# Fitting a minibinder to a TIGR03067 domain

An exposed patch of β-sheet poses a chemical problem: a binder must cover oily side chains without stranding nearby polar groups away from water. On this TIGR03067 domain-containing protein from Planctomycetaceae, aromatic and aliphatic residues lie among charged loops.

Target sequence: MALANELNLQEQKKSIQGKWSSIWGSGSSDKIDETVCFQFEGDKVYITFKKDVDPIERDFKIISFDKSGKGSIDFSNPSSQELNKGLYILKQDTLILFFPTAGEPRPKEISAYLRKDENILFYIFVRDK

Starting 85-residue minibinder: MKIIETTILERKKEGNTSKTVMFREEDEDAEDEAERDRVFLAFFDNGELELEVVMDPEEFERLKRQAKRAAKEYPGFKVREERDE

The predicted pose of the binder on its target:
């Protein structure tokens, strides 16, 4: 049981690898009007929020994955102990990500009401090939 | 309640169809003012609803711009707009 869960999490980690570009973004910031890129490489992700600005580097860890196709993913900054505690849905060529501000609690569910004053970024990405 | 405008972004790629339906809904009978004008976004993967989020009405024009940009940048996407009235 525990071994089977670990194998499923490793398959998710393998499937999320590569470069993803946003086609939808919503949240409390005008910065989400630009295409955002998340590039997963090994245990790291390189995040570009704005064209011509150097990517932000984070570590990531997939925490859980359920039978409904939804998972939990943490992002961490080496210089901080606070986590971005996110939720994701991963399909073949689509990644949906709820990306809260560091230190905020993990959202309870993906089908949440996204208000302008909530500290959660929402993205739908497509895979770059 | 009444759907007043819909934007649909769809991609078909070798047996896979992704579809995002974004619509603005008015509900004149809602007691809560925040529920009288809302934006819904629903994502379908091969016909199955995978995500539904509700957002403030201010998001509609921004999301519409994003859908049109995606359709220009990714040839496999098509955008459609439907307006009631």
């Amino acid at each position: 049981m525990a071994l089977a869960n670990e194998l499923n999490l490793q398959e998710q980690k393998k499937s999320i690898q590569g470069k993803w570009s946003s086609i939808w973004g919503s949240g409390s910031s005008d910065k989400i009007d630009e295409t955002v890129c998340f590039q997963f490489e090994g245990d790291k992700v390189y995040i570009t929020f704005k064209k011509d600005v150097d990517p932000i580097e984070r570590d990531f860890k997939i925490i859980s994955f359920d039978k409904s196709g939804k998972g939990s993913i943490d992002f961490s900054n080496p210089s901080s102990q606070e986590l971005n505690k996110g939720l994701y849905i991963l399909k073949q060529d689509t990644l949906i990500l709820f990306f809260p501000t560091a230190g905020e609690p993990r959202p309870k569910e993906i089908s949440a009401y996204l208000r302008k004053d909530e500290n959660i970024l929402f993205y739908i990405f497509v895979r770059d090939k | 309640m009444k759907i007043i405008e819909t934007t649909i972004l769809e991609r078909k790629k070798e047996g896979n169809t992704s579809k995002t339906v974004m619509f603005r809904e008015e509900d004149e009978d809602a007691e809560d003012e925040a529920e009288r004008d809302r934006v819904f976004l629903a994502f379908f993967d091969n016909g199955e609803l995978e995500l539904e989020v509700v957002m403030d009405p201010e998001e509609f024009e921004r999301l519409k711009r994003q859908a049109k940009r995606a359709a220009k940048e990714y040839p496999g996407f098509k955008v459609r707009e439907e307006r009631d009235e």

All structures are computed, and each effect reflects a model's assessment of the interface rather than a measurement. Each mutant is compared with the parent sequence, the best design so far. Residues belong to the binder unless assigned to the target.

## Leu63Phe

Q: Helix residue Leu63 rests against target Trp24. What does phenylalanine do here?

A: Predicted affinity is essentially unchanged, so the parent sequence stays. Phe63 meets the same tryptophan, while Leu9 and Thr20 lose touch with it, possibly offsetting any benefit.

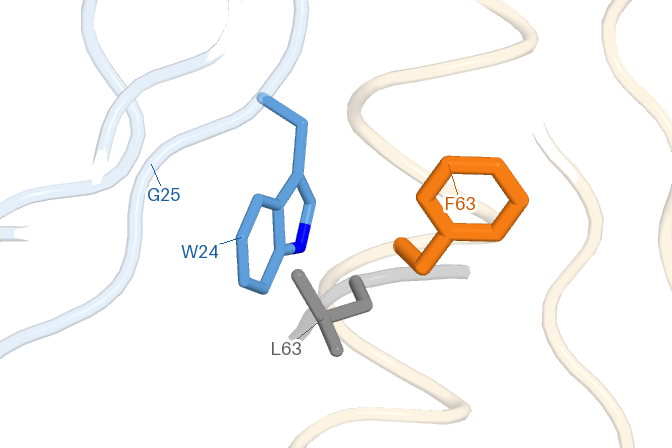
Leu63Phe, with the old side chain gray, the new one orange, and target Trp24 and Gly25 blue. These views use one predicted model apiece and draw its polar contacts as dashes; the text goes by what most predictions agree on, which may be fewer bonds.

## Lys13His/Glu59Leu/Gln66Thr

Q: Lys13 forms a salt bridge with target Asp93, Glu59 hydrogen-bonds to target Ser26, and Gln66 to the backbone of target Gly25 and Ile32. What if all three change?

A: Predicted affinity decreases. Those polar links vanish, and Leu59's new contact with target Lys116 apparently cannot compensate.

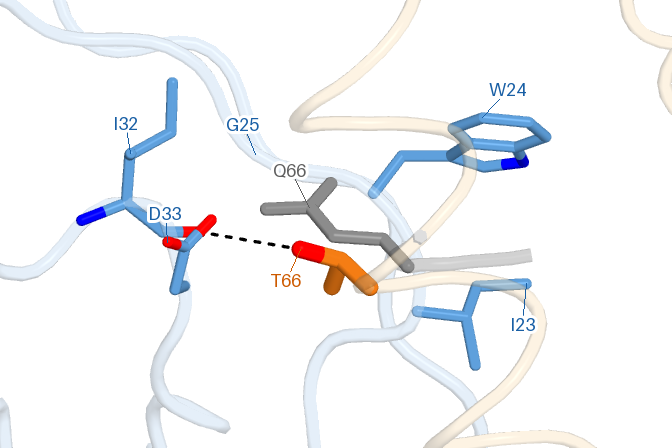
Gln66Thr beside target Ile23, Trp24, Gly25, Ile32 and Asp33.

## Phe43Tyr/Val54Arg/Met55Val

Q: On the strands, Phe43 touches target Thr94 and Ile96, and Val54 pairs backbones with target Leu114, which loop residue Met55 only grazes. How does this triple substitution fare?

A: Predicted affinity increases, and this becomes the parent sequence. Tyr43 adds a hydrogen bond to target Thr94, Arg54 adds backbone pairing with target Ala112, and Val55 settles against target Leu114. Any of these could contribute.

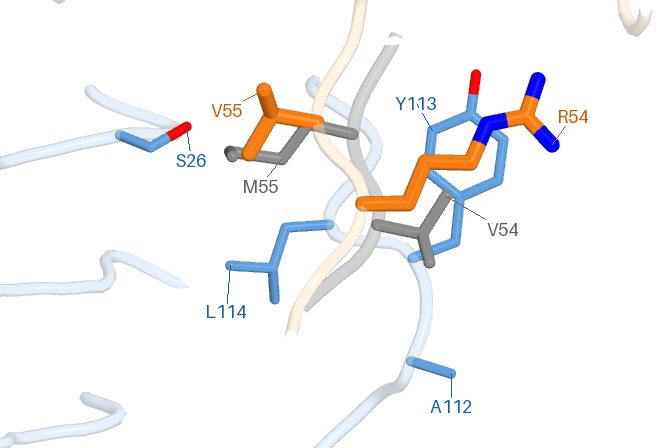
Val54Arg/Met55Val with target Ser26, Ala112, Tyr113 and Leu114.

## Tyr74Arg

Q: Loop residue Tyr74 hydrogen-bonds to target Ser21 and touches target Ile23 and Val126. What happens with arginine?

A: Predicted affinity holds steady. Arg74 keeps the target Val126 contact and forms a salt bridge with target Asp128, perhaps an even trade.

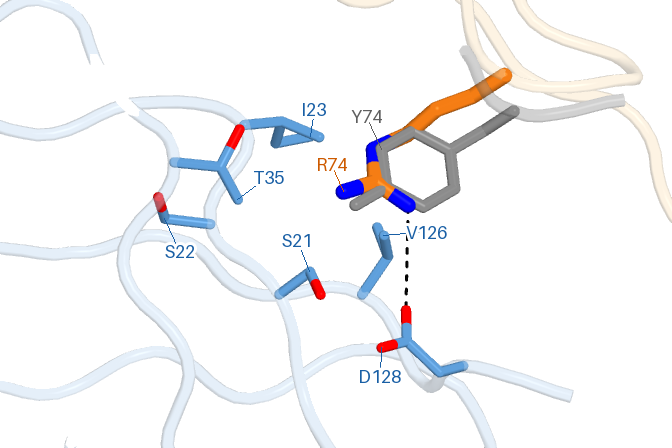
Tyr74Arg near target Ser21, Ile23, Val126 and Asp128.

## Asp56Glu

Q: Loop residue Asp56 hydrogen-bonds to target Tyr113 and the backbone of target Lys116. Does a longer acid matter?

A: There is little change in predicted affinity. Glu56 retains both bonds, suggesting that the loop accommodates either length.

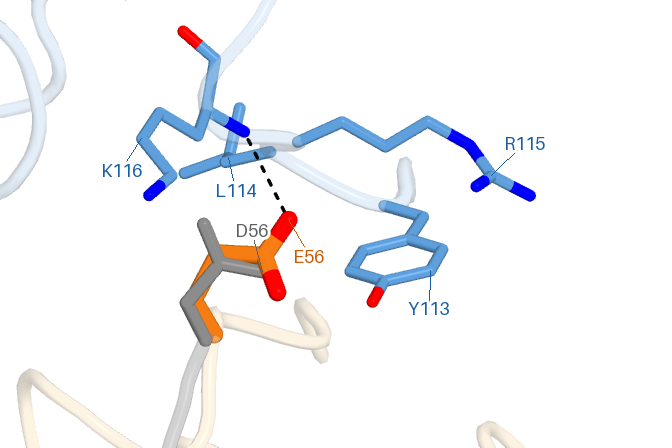
Asp56Glu alongside target Tyr113 through Lys116.

## Leu9Glu/Asp56Asn/Arg69Glu

Q: Strand residue Leu9 covers target Ile23 and Trp24, Asp56 holds target Tyr113 and Lys116, and helix residue Arg69 hydrogen-bonds to target Asp33 and Thr35. What follows from changing their charges?

A: Predicted affinity decreases sharply. Glu9 scarcely reaches the target, Asn56 switches to the backbone of target Leu114, and Glu69 has no lasting partner. Acids probably suit neither the oily patch nor the target's Asp33 and Glu34, though the effects cannot be separated.

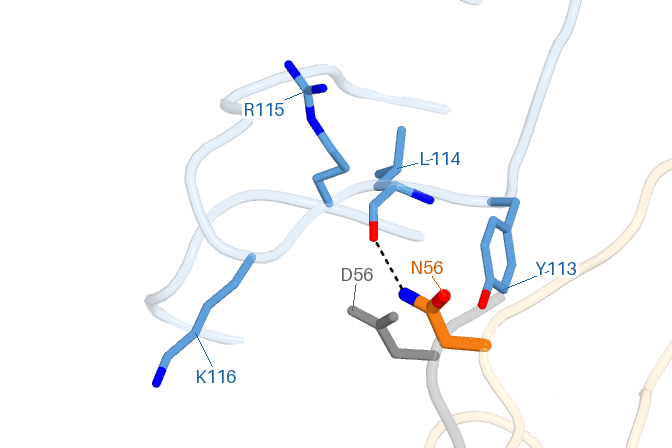
Asp56Asn alongside target Tyr113 through Lys116.

## Arg54Tyr

Q: Arg54 lies against target Tyr113 and pairs backbones with target Ala112 and Leu114. How does a ring compare?

A: The mutant's predicted affinity decreases. Tyr54 preserves those contacts, so the cause may be indirect, such as Asp56 losing its bond to target Tyr113.

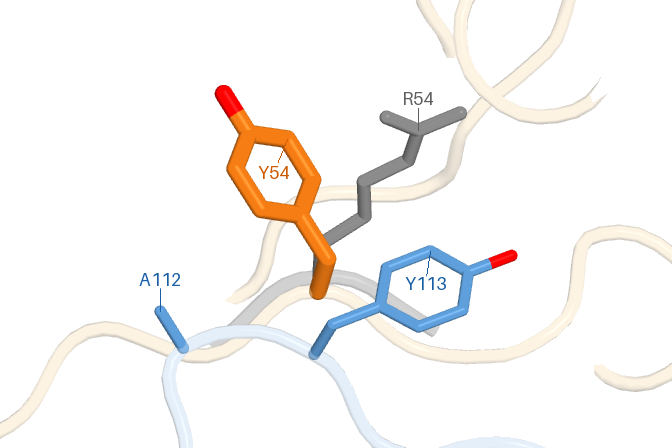
Arg54Tyr with target Ala112 and Tyr113.

## Thr20Ile/Arg54Glu/Leu63Phe

Q: Strand residue Thr20 hydrogen-bonds to target Trp24, Leu63 touches that ring, and Arg54 flanks target Tyr113. What is the combined effect of replacing them?

A: Predicted affinity stays level. Ile20 leaves the tryptophan for target Ile124, Phe63 stays against it, and Glu54 keeps the backbone pairing while adding a salt bridge to target Arg115. Gains and losses may cancel.

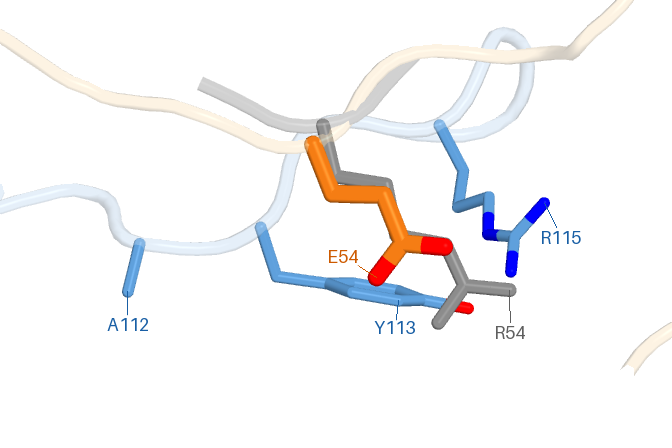
Arg54Glu with target Ala112, Tyr113 and Arg115.

## Leu9Tyr/Glu50Gln/Glu73Asp

Q: Leu9 contacts target Ile23 and Trp24, strand residue Glu50 forms a salt bridge with target Lys91, and Glu73 brushes target Thr35. What do these substitutions bring?

A: They decrease predicted affinity. Tyr9 loses the tryptophan, neutral Gln50 loses the salt bridge, and Asp73 makes no persistent contact. The first two are plausible causes, but neither is isolated.

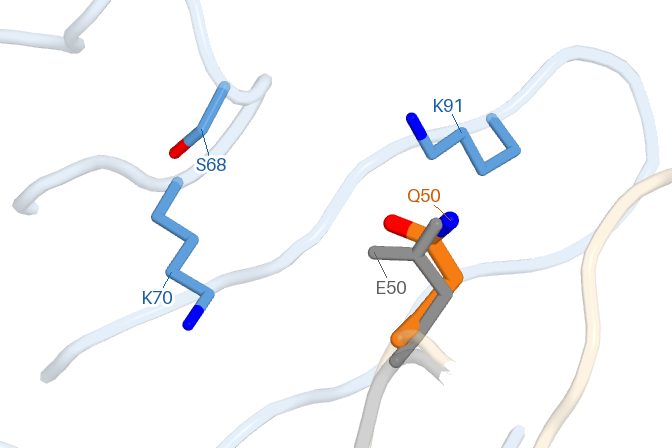
Glu50Gln near target Ser68, Lys70 and Lys91.

## Val53Glu

Q: Strand residue Val53 nestles among target Phe98, Leu114 and Phe122. How does glutamate fare?

A: Predicted affinity decreases. Glu53 hydrogen-bonds to the backbone of target Ala112 but gives up target Leu114 and Phe122. Placing a charge in this greasy hollow is probably costly.

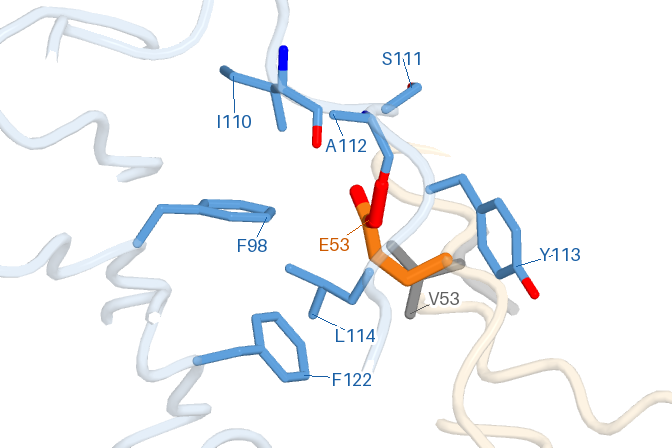
Val53Glu among target Phe98, Ala112, Leu114 and Phe122.

## Tyr74Lys

Q: Tyr74 still spans target Ser21, Ile23 and Val126. What about lysine?

A: Predicted affinity hardly moves. Lys74 hydrogen-bonds to target Ser21 and pairs with target Asp128, which may repay the lost ring contacts.

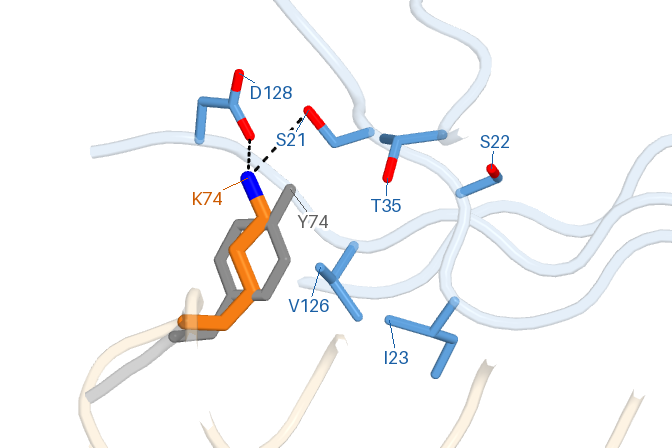
Tyr74Lys near target Ser21, Ile23, Val126 and Asp128.

## Thr20Val

Q: Thr20 both touches and hydrogen-bonds to target Trp24. What if a methyl replaces its hydroxyl?

A: No clear shift in predicted affinity results. Val20 contacts target Trp24 and Ile124, so the hydrogen bond seems replaceable.

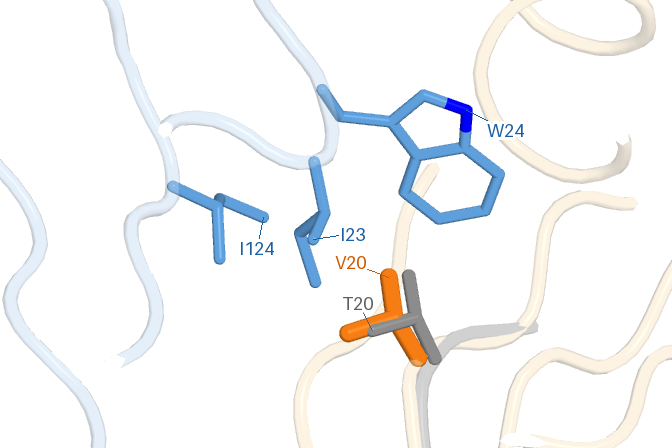
Thr20Val with target Ile23, Trp24 and Ile124.

## Leu63Phe

Q: Leu63 still leans on target Trp24. What does phenylalanine alone do now that the parent sequence carries Phe43Tyr/Val54Arg/Met55Val?

A: This time predicted affinity increases, giving a new parent sequence. Phe63 keeps the tryptophan contact, Val55 joins it, and Leu41 reaches target Ile124. Perhaps the smaller residue at 55 lets the ring fit better, although that pairing is not tested separately.

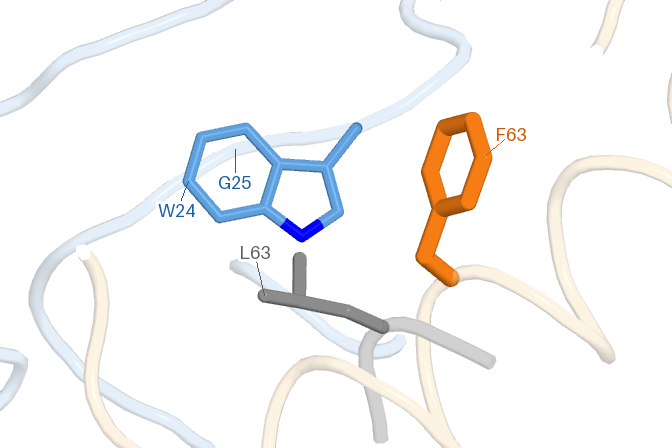
Leu63Phe beside target Trp24 and Gly25.

## Arg54Ile/Arg62Val/Gln66Lys

Q: Arg54 flanks target Tyr113, while helix residues Arg62 and Gln66 hydrogen-bond to the backbone of target Gly25 and Ile32, respectively. What comes of replacing them?

A: A decrease in predicted affinity follows. Ile54 and Lys66 keep their bonds to the target backbone, but valine's side chain cannot reproduce Arg62's. That loss may contribute, as may Val55 parting from target Leu114.

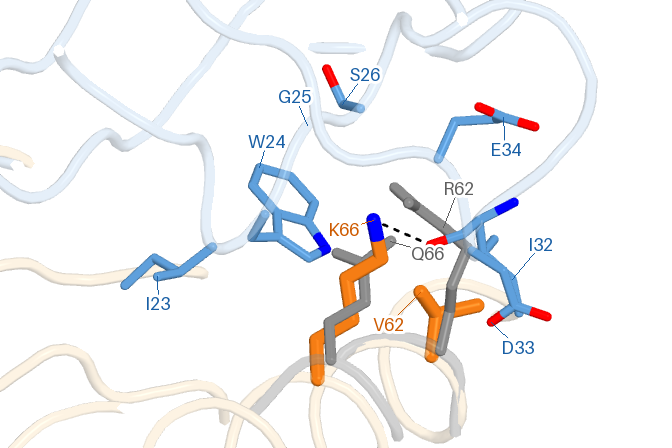
Arg62Val/Gln66Lys with target Ile23, Trp24, Gly25 and Ile32.

## Glu59Phe

Q: Helix residue Glu59 now touches and hydrogen-bonds to target Trp24. What does another aromatic ring do?

A: It decreases predicted affinity. Phe59 contacts target Trp24, Ser26 and Lys116 but loses the hydrogen bond, which seems to matter more than added bulk.

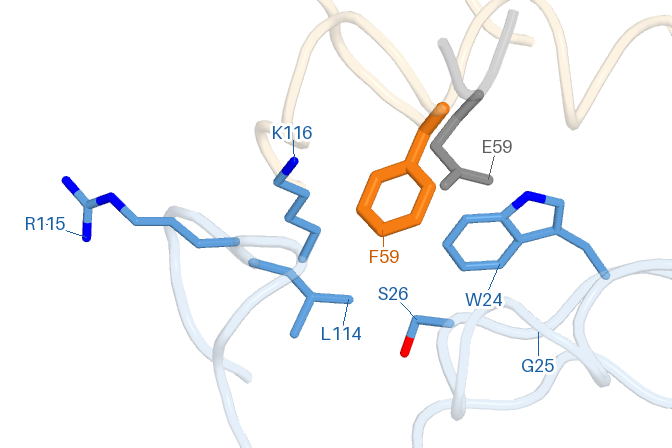
Glu59Phe near target Trp24, Ser26 and Lys116.

## Glu59Gln/Phe63Leu/Gln66Ile

Q: Glu59 and Phe63 meet target Trp24, and Gln66 bonds to the backbone of target Ile32. How does this reworked helix compare?

A: Predicted affinity decreases. Gln59 turns to target Ser26, Leu63 stays on the tryptophan as Val55 leaves it, and Ile66 trades its hydrogen bond for contact with target Ile23. Undoing Leu63Phe likely explains at least part of the decline.

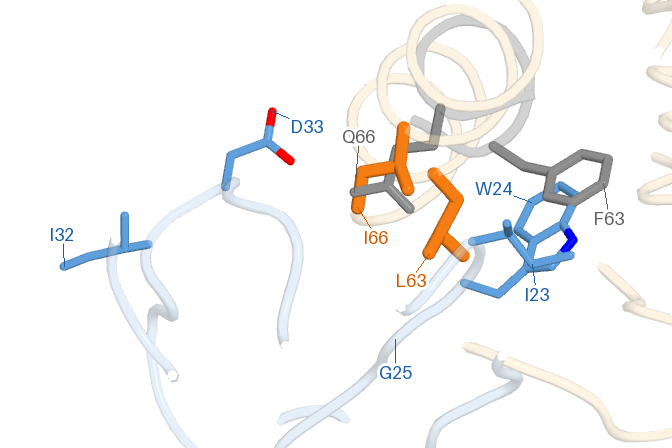
Phe63Leu/Gln66Ile with target Ile23, Trp24 and Ile32.

## What this target wants

The best design carries Phe43Tyr/Val54Arg/Met55Val/Leu63Phe, with higher predicted affinity than the start and a confidently modelled interface.

Its sequence: MKIIETTILERKKEGNTSKTVMFREEDEDAEDEAERDRVFLAYFDNGELELEVRVDPEEFERFKRQAKRAAKEYPGFKVREERDE

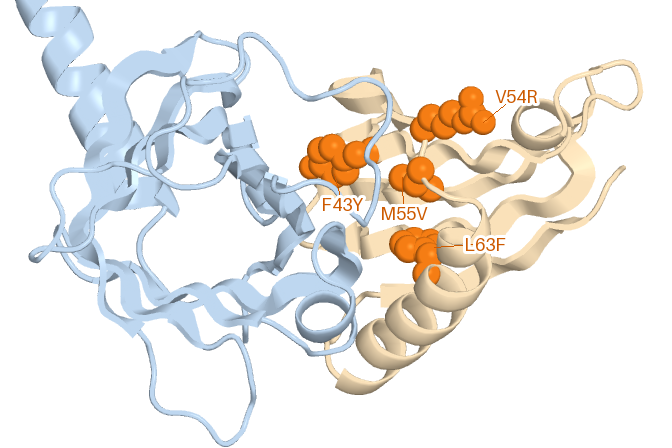
The whole final complex, with the target pale blue, the binder pale orange and substituted side chains as orange spheres.

The predictions favor a hydrophobic cradle for target Trp24, built from Met22, Leu41, Val55 and Phe63, with Glu59 supplying a hydrogen bond. Nonpolar Leu51 and Val53 cover the neighboring oily surface, while position 54 pairs backbones with target Ala112 and Leu114. Arginine suits that position better than tyrosine.

Around this core, the favored design keeps polar partners: Tyr43 for target Thr94, Glu50 for target Lys91, an acid at 56 for target Tyr113 and Lys116, Arg62 and Gln66 for the target backbone, and Arg69 for target Thr35. Most of that evidence comes from combined substitutions. Position 20 tolerates valine, and 74 tolerates arginine or lysine.

The predictions argue against an acid at 53 or phenylalanine at 59 and, less certainly, against acids at 9 and 69 or stripping hydrogen-bonding groups from the helix.